Changing a minibinder against a CheX-like protein

The target was a chemotaxis phosphatase CheX-like domain-containing protein from Geobacteraceae.

Target sequence: MPIPVEVLAALNTTPEALAKNLIDDTRSVYSTMLGLDLMHLPLEVDPMEHFQDCVSAMVGLAGTYNGLISIHQPTSLAMKLTEAMLDMEVNEIDQDVFDALGEIANMVAGNVKQHLSKGGLDVRLSTPSVATGSDYIICTKQANSMNLLFDLDEEWILVSVVLEMD

Starting binder: DDLDELIDELEDFLDDFSDDFDDDFNFNAIIFPDEDGIKVNFHLFGDFDDDFDEIEDELRDFLEDLAEKLKELFGSGEIEFERIAVEEYR

Co-folded model of the target and the binder:
Amino acid sequence: MPIPVEVLAALNTTPEALAKNLIDDTRSVYSTMLGLDLMHLPLEVDPMEHFQDCVSAMVGLAGTYNGLISIHQPTSLAMKLTEAMLDMEVNEIDQDVFDALGEIANMVAGNVKQHLSKGGLDVRLSTPSVATGSDYIICTKQANSMNLLFDLDEEWILVSVVLEMD
Amino acid sequence: DDLDELIDELEDFLDDFSDDFDDDFNFNAIIFPDEDGIKVNFHLFGDFDDDFDEIEDELRDFLEDLAEKLKELFGSGEIEFERIAVEEYR
Repeated sequence: MPIPVEVLAALNTTPEALAKNLIDDTRSVYSTMLGLDLMHLPLEVDPMEHFQDCVSAMVGLAGTYNGLISIHQPTSLAMKLTEAMLDMEVNEIDQDVFDALGEIANMVAGNVKQHLSKGGLDVRLSTPSVATGSDYIICTKQANSMNLLFDLDEEWILVSVVLEMD
Repeated sequence: DDLDELIDELEDFLDDFSDDFDDDFNFNAIIFPDEDGIKVNFHLFGDFDDDFDEIEDELRDFLEDLAEKLKELFGSGEIEFERIAVEEYR
């Protein structure tokens, strides 16, 4: 069970219901901002920490919960998303790509925050961290995550969510 | 392998660091291995109660010491903390 029982109890939810919320939170951003429809792939995905030729955007959570929301995709898809968001041609990973993917991560995290902060609970977000490279590893305070895999135009997007009670 | 050891050392330090300051904070580290060494980008975020500069200085000192220790253990290549960002939640 990637989400601790005490977190599920605090949210008054089940793993399945939480996953559905997170899937909807993610799909909503791509639909409303970019006009793109992500398809959730109902596959069990092991935690991923090694990435090659990807772009990753991460937003931290603190307050009632400690956590991290991470979005990973191949560099080719990152450029296409940036083109769609900025209505411009993108031929390389640059600051425009970092800004676009950071903003997507901010909005996904904002949607997730709405679920977590119900009843006035304190939930705060960090600014996004964006990484890219031919080979990199992401290390976080906690290793267990809920991992959601999506398809878009035959490329993948992985959303990983870590939540613990503070 | 050597990267697993680095990750373990980072996690151990940050557990100790969190205990020493009795503060709630979180982090991510992005590690870029290559043939000539390792680059690390580090992002620490939390609620520091006006201790912000002290936390940043102590973290920086630890990461420099860790880099020297790992350099001695692995015998070649360089470990560089390319970016260290400390952010207070709002």

Every structure here is a computed model, and every verdict on binding rests on a prediction about the interface, not a measurement.

The first mutant was D47L, in a binder loop where the aspartate formed a salt bridge with target R124. Predicted affinity increased, and this became the incumbent. The leucine only grazed R124, so the contacts did not explain the gain, though the salt bridge was evidently dispensable.

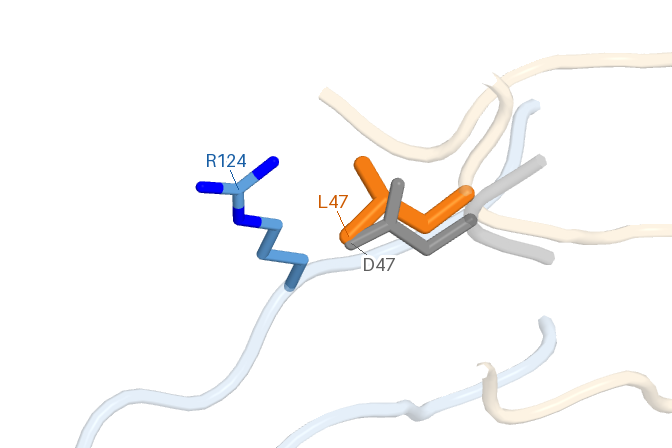
D47L beside target R124, with the old side chain in gray, the new one in orange and target residues in blue. These views use one predicted model apiece and draw its polar contacts as dashes; the text counts only contacts that most of the models share.

Next came E11R and I31L. E11, in the binder's first helix, hardly reached target K141, while I31, in its first strand, shared a backbone hydrogen bond with target I137. The pair ranked higher, and both were kept. R11 formed a salt bridge with target E49 and lay against A143. L31 retained the backbone bond and added side-chain contact with target I137 and C139. Either the charge pairing or the added nonpolar packing could have been responsible.

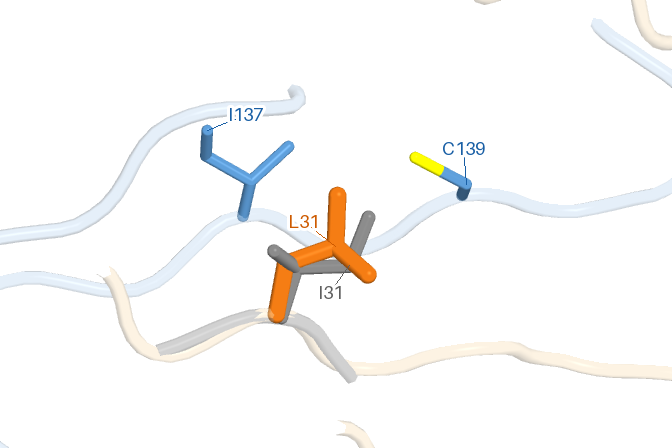
I31L with target I137 and C139.

N26V and L31M both altered that first strand, where N26 had only brushed target G67, K141 and Q142, and L31 rested on I137 and C139. Computed binding went down. V26 settled against target N66 and G67, but M31 lost C139, and the binder's helix gave up contacts with target E49, H50 and I137. Flexible methionine may have filled this spot less snugly, although the valine could also have been at fault.

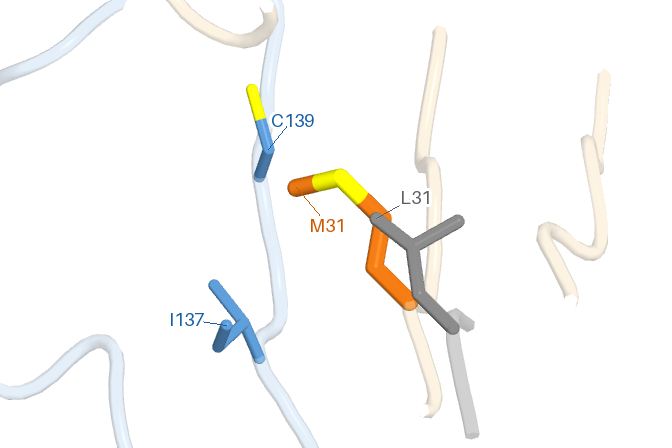
L31M with target I137 and C139.

Y89H replaced a tyrosine near the binder's C terminus that spanned two target strands, G60 to A62 and R124 to S126. By the model, this mutant was less likely to bind. Histidine held the second stretch and hydrogen bonded to the backbone of target L125, but lost the first entirely. A smaller, more polar ring probably covered this surface less well.

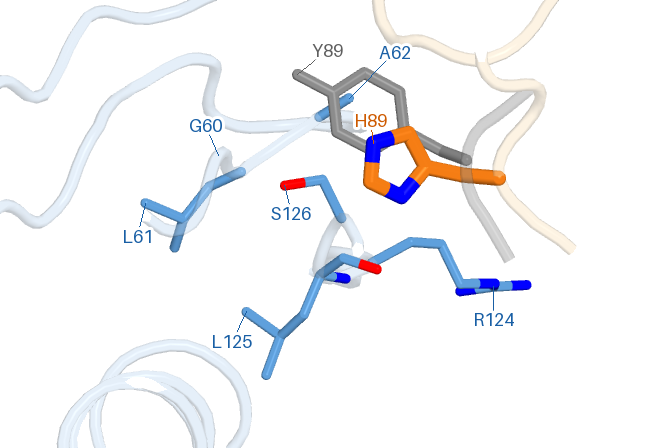
Y89H with target G60 to A62 and R124 to S126.

Y89P changed the same tyrosine, together with E87Y in the binder's fourth strand. E87 had lain against target S126 and T127 and hydrogen bonded to both the side chain and backbone of T127. Predicted affinity was lower. Y87 made neither bond, and P89, like histidine, missed target G60 to A62. Both losses were plausible causes.

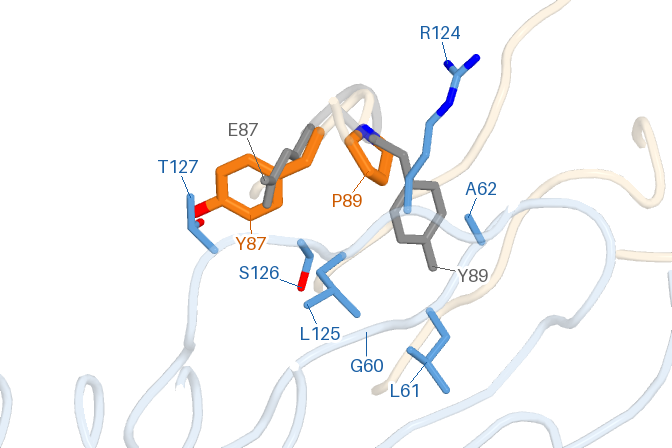
Y89P and E87Y with target G60 to A62 and R124 to T127.

Another mutant paired Y89L, again at the tyrosine bridging two target strands, with P33L, where the proline in the binder's first strand scarcely met target D135 and I137. Computed binding went up, and both changes joined the incumbent. L33 lay against those two residues and formed a backbone hydrogen bond with D135. Proline has no amide hydrogen to donate, so replacing it probably let the strand pairing extend. L89 retained target A62 and R124 to S126, and its backbone bonded to R124. An aromatic ring was thus unnecessary there, though neither leucine could be credited separately.

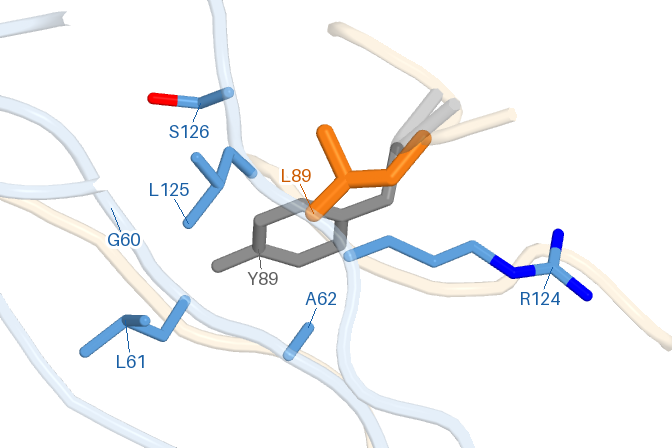
Y89L with target G60 to A62 and R124 to S126.

D24P removed a binder loop aspartate that sat near the like charge of target D166. Predicted affinity was essentially unchanged, and the incumbent stayed. Proline nestled against target G63 and D166, but the backbone of binder F25 lost its hydrogen bond to target K141. The effects may have cancelled, or the repulsion may have mattered little.

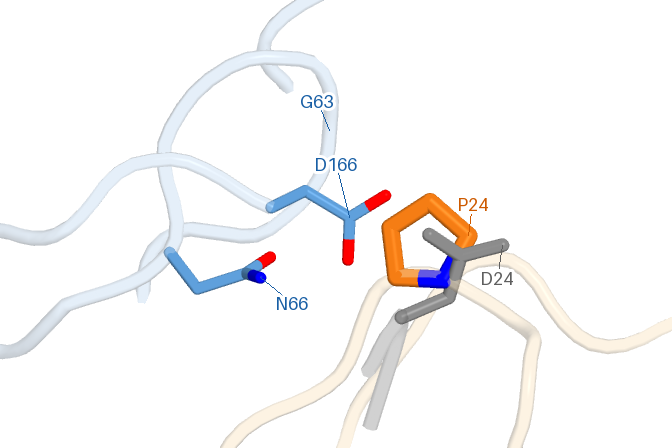
D24P with target G63, N66 and D166.

L10I, R11A, D23E and D24L came together. In the binder's helix, L10 touched target C139, and R11 contacted A143 and hydrogen bonded to the backbone of T140 and K141. In the loop, D23 skimmed target N66, K141 and D166, while D24 sat near D166. The mutant ranked lower. L24 leaned on D166, but I10, A11 and E23 had no lasting contacts, and binder L14 lost target C139. A weaker hold by the helix seemed the likeliest reason.

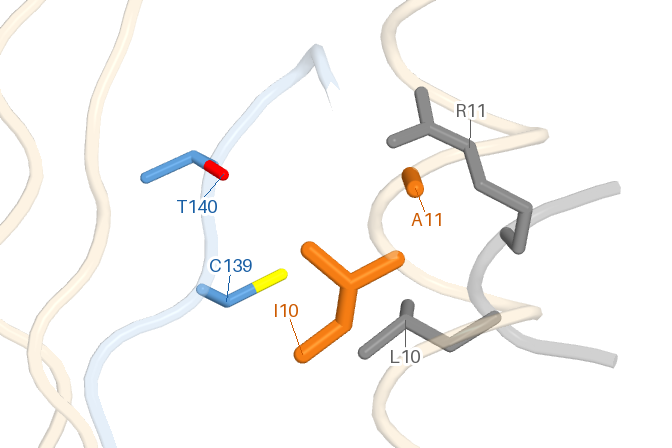
R11A and L10I with target C139 and T140, the old binder overlaid on the new pose.

F27L and L31K changed two residues of the binder's first strand, which rested on target T140 and K141 and on I137 and C139, respectively. Predicted affinity decreased sharply. L27 was left with a marginal touch on K141, and K31 kept only its backbone bond. Neighboring binder I30 and L33 also lost contacts. A charge beside nonpolar I137 and C139 was probably costly, and losing the phenylalanine ring may have added to it.

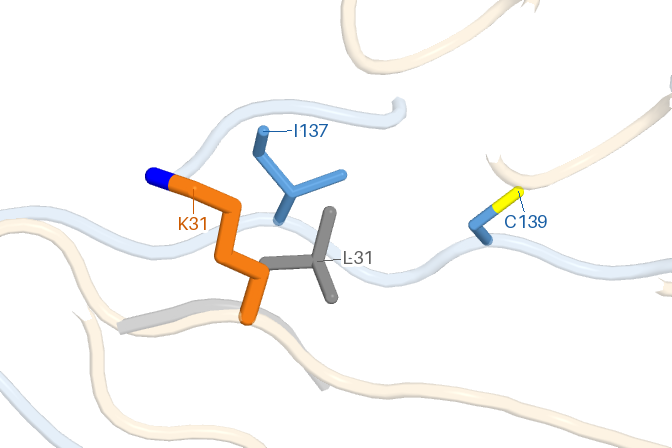
L31K with target I137 and C139.

The following mutant carried I7L, D22Y, F25D and F27E. Binder I7, in the helix, touched target E49 and I137. The other three were near target K141, with D22 just reaching it, F25 bonding through its backbone, and F27 lying across it and T140. Computed binding dropped. L7 traded I137 for C139, Y22 and D25 had no consistent partners, and E27 formed a salt bridge with K141. That bridge may have been a poor substitute for aromatic packing, but the four changes could not be separated.

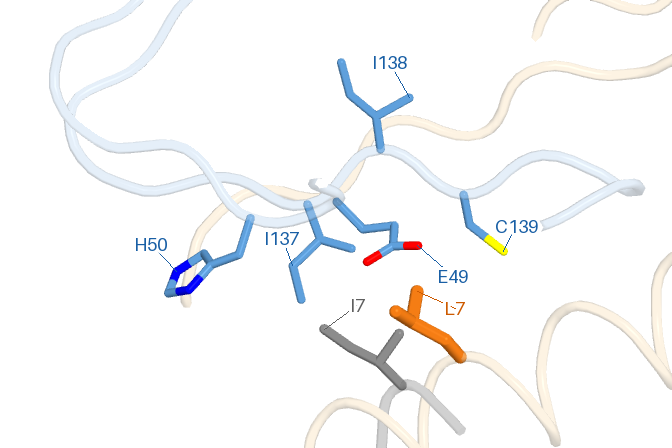
I7L with target E49, H50 and I137 to C139.

N28H altered a residue of the binder's first strand that touched target L68. The mutant ranked level with the incumbent and was not adopted. Histidine kept L68, reached target M58 and hydrogen bonded to S129. The site apparently had room for a larger side chain without rewarding the added contacts.

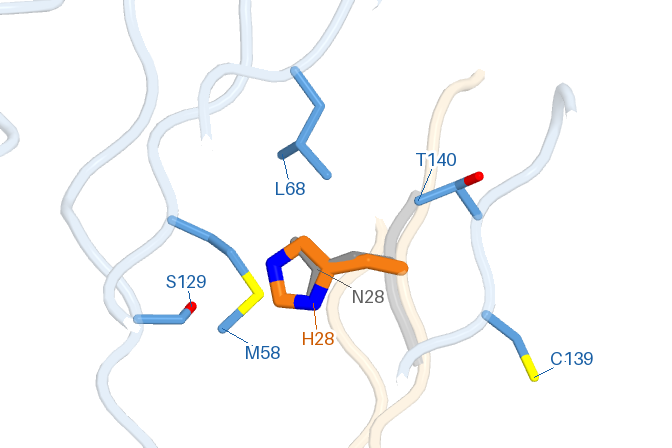
N28H with target M58, L68, S129, C139 and T140.

F45P and R90K were tried together. F45, in the binder's second strand, covered target G60 and S126, while the terminal R90 made only glancing contact with target R124. The model made this mutant far less likely to bind. The binder shifted on the target, with P45 hardly reaching S126 and K90 brushing K113. Proline both removed the ring and could have distorted the strand, making it a stronger suspect than the conservative lysine.

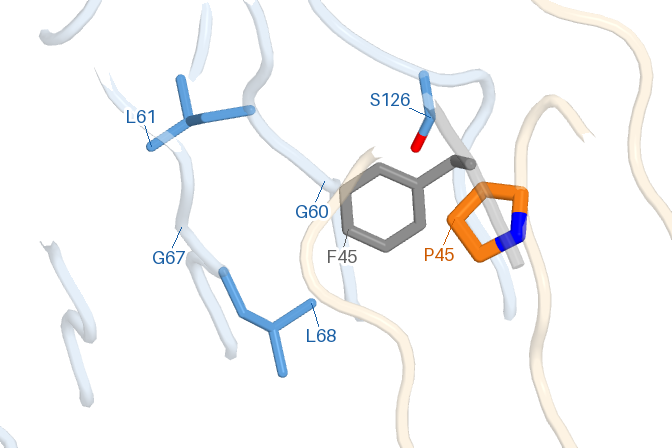
F45P with target G60, L61, G67, L68 and S126.

F45A removed the same ring from target G60 and S126, alongside L3I, where the helix leucine touched target H50. Predicted affinity was much lower. I3 contacted target I137 instead, A45 only grazed S126, and binder F27 and L89 lost target T140 and A62, respectively. Glycine leaves an opening that a neighboring ring can fill, so alanine may have left a gap that this particular design tolerated poorly.

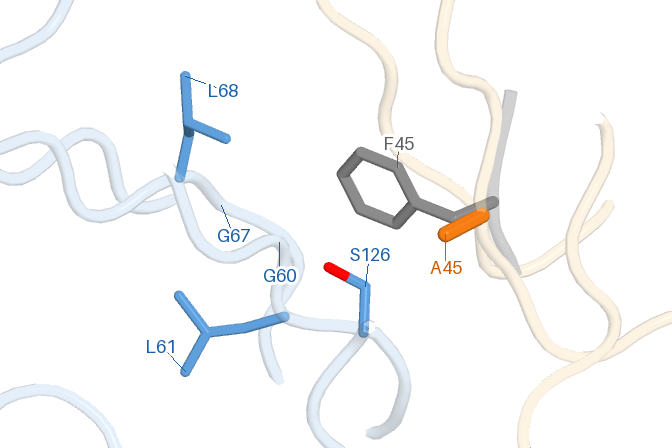
F45A with target G60, L61, G67, L68 and S126.

D15A, D24P, F25N and I30V were combined next. Binder D15, in the helix, skimmed target K141, D24 sat near D166, the backbone of F25 bonded to K141, and I30 rested on M58, A131 and Y136. Predicted affinity increased, and all four were carried forward. A15 stayed peripheral, P24 met target G63 and D166, and the backbone of N25 bonded to N66. V30 retained the isoleucine's partners and added target I138, while binder R11 regained its salt bridge with E49. Since D24P alone had been neutral, the gain probably required at least one other change, perhaps through better seating of the strand.

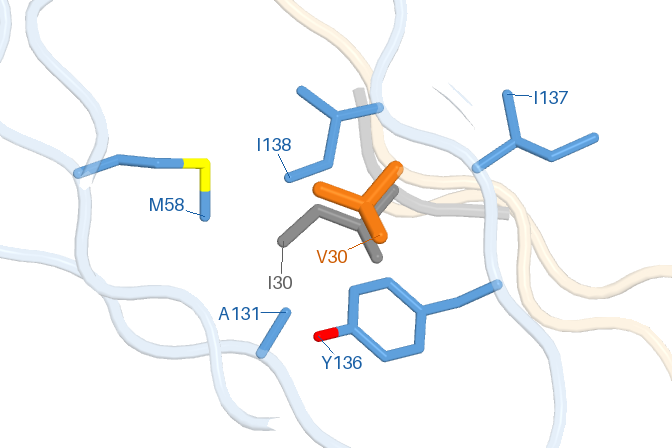
I30V with target M58, A131 and Y136 to I138.

L3I and F45A returned on this new incumbent, accompanied by F62R and G75P. Binder L3 now touched target I137, and F45 covered G60, L61 and S126. Binder F62, in the second helix, and G75, in a loop, had no stable target contacts. Computed binding hardly moved, so the incumbent remained. I3 and A45 made only faint contacts, and R62 and P75 none that lasted. Binder P24 and N26 reached target A62 and G60, respectively, which may have compensated for the missing ring. The cost of the L3I and F45A pair evidently depended on the surrounding sequence.

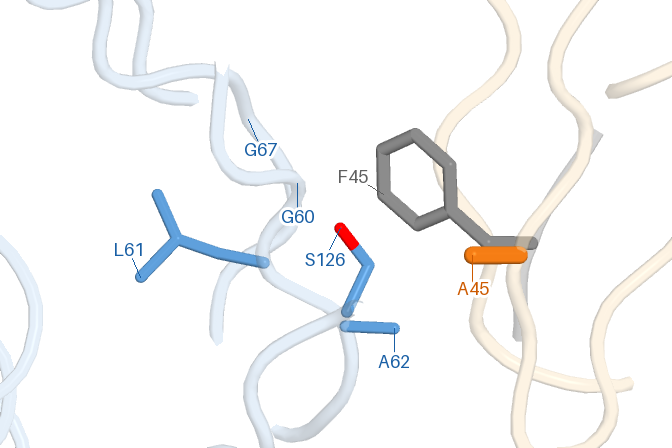
F45A with target G60 to A62, G67 and S126.

L14Q, N26T, L33P and L47D formed the next set. Binder L14 lay along target C139 to K141, and N26 touched N66 and G67 while hydrogen bonding to Q142 and the backbone of G67. Binder L33 paired with target D135 and touched I137, and L47 now contacted A62, G63 and R124. The mutant ranked below the incumbent. Q14 kept only K141, T26 kept only N66, and P33 lost the backbone bond. D47 restored the R124 salt bridge but gave up A62 and G63. Any of these losses could have contributed, and the two reversions agreed with the earlier preference for leucine.

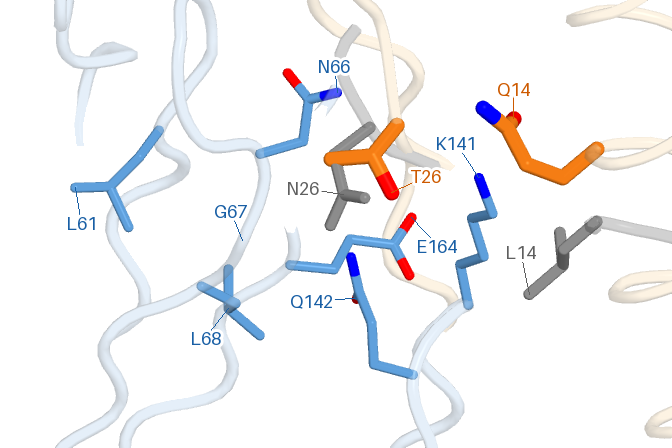
N26T and L14Q with target L61, N66 to L68, K141, Q142 and E164.

L14Y and E87N changed the binder leucine lying along target C139 to K141 and the glutamate bonded to target T127. Computed binding fell steeply. Y14 touched only K141, N87 lost both hydrogen bonds, and binder S18 and D19 lost their polar links to K141. Asparagine was probably too short to replace glutamate, while tyrosine may have fitted poorly between helix and target.

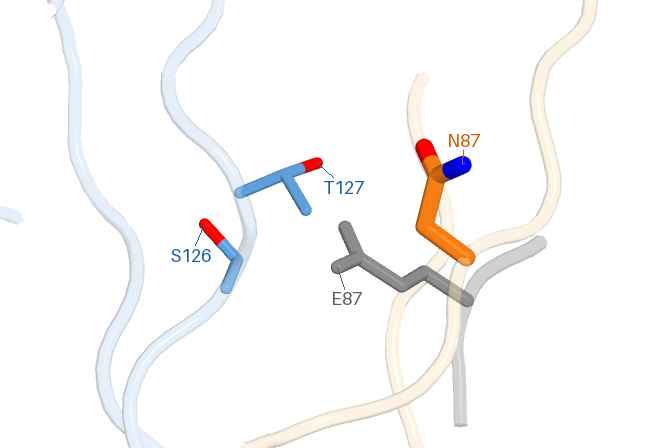
E87N with target S126 and T127.

N26V was tried again, this time with F32D. Binder N26 hydrogen bonded to target G67 and Q142, and F32, along the same strand, rested on target A131 and Y136. Predicted affinity was far lower. V26 still touched N66 and G67, but its side chain could form no hydrogen bonds. D32 only skimmed target T132, D135 and Y136. Replacing an aromatic ring with a negative charge near D135 was probably unfavorable, though N26V had also appeared in an earlier unsuccessful mutant.

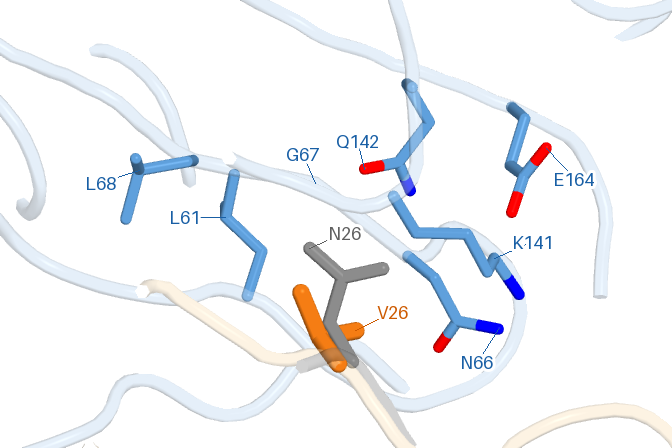
N26V with target L61, N66 to L68, K141, Q142 and E164.

The best design overall carried E11R, D15A, D24P, F25N, I30V, I31L, P33L, D47L and Y89L. It ranked far above the starting binder, with a confidently predicted interface.

Final binder: DDLDELIDELRDFLADFSDDFDDPNNFNAVLFLDEDGIKVNFHLFGLFDDDFDEIEDELRDFLEDLAEKLKELFGSGEIEFERIAVEELR

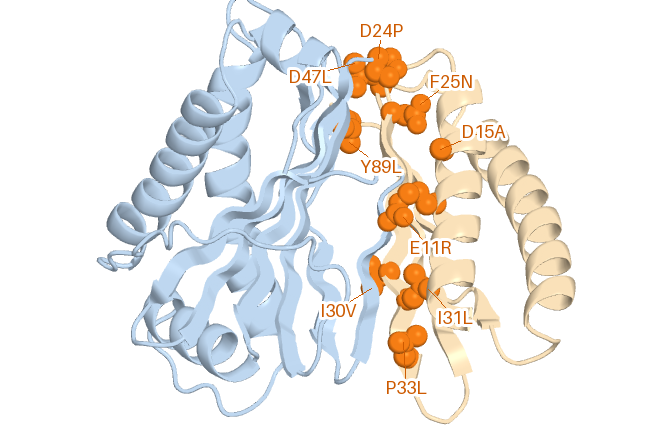
The final complex, with the target in pale blue, the binder in pale orange and side chains that differ from the start as orange spheres.

The predictions favored a binder strand that paired with the target's edge strand, through backbone bonds from binder positions 27, 29, 31 and 33 to target K141, C139, I137 and D135. They favored nonpolar side chains along it, namely F27, V30, L31, F32 and L33, with asparagine at 26 for hydrogen bonding. On the binder's helix, the preferred residues were leucines at 10 and 14 against target C139, and arginine at 11 within reach of target E49.

On the target's neighboring strands, the predictions favored binder E87 bonding to T127, and leucines at 47 and 89 beside A62 and R124. Phenylalanine at 45 was the safer choice over target G60, although one design tolerated alanine. The changes to avoid, mostly judged in combination, were charges at binder positions 27, 31 and 32, proline at 33, 45 or 89, histidine at 89, and replacements for N26 or E87 that lost their hydrogen bonds. An added salt bridge or extra contact did not by itself ensure higher predicted affinity.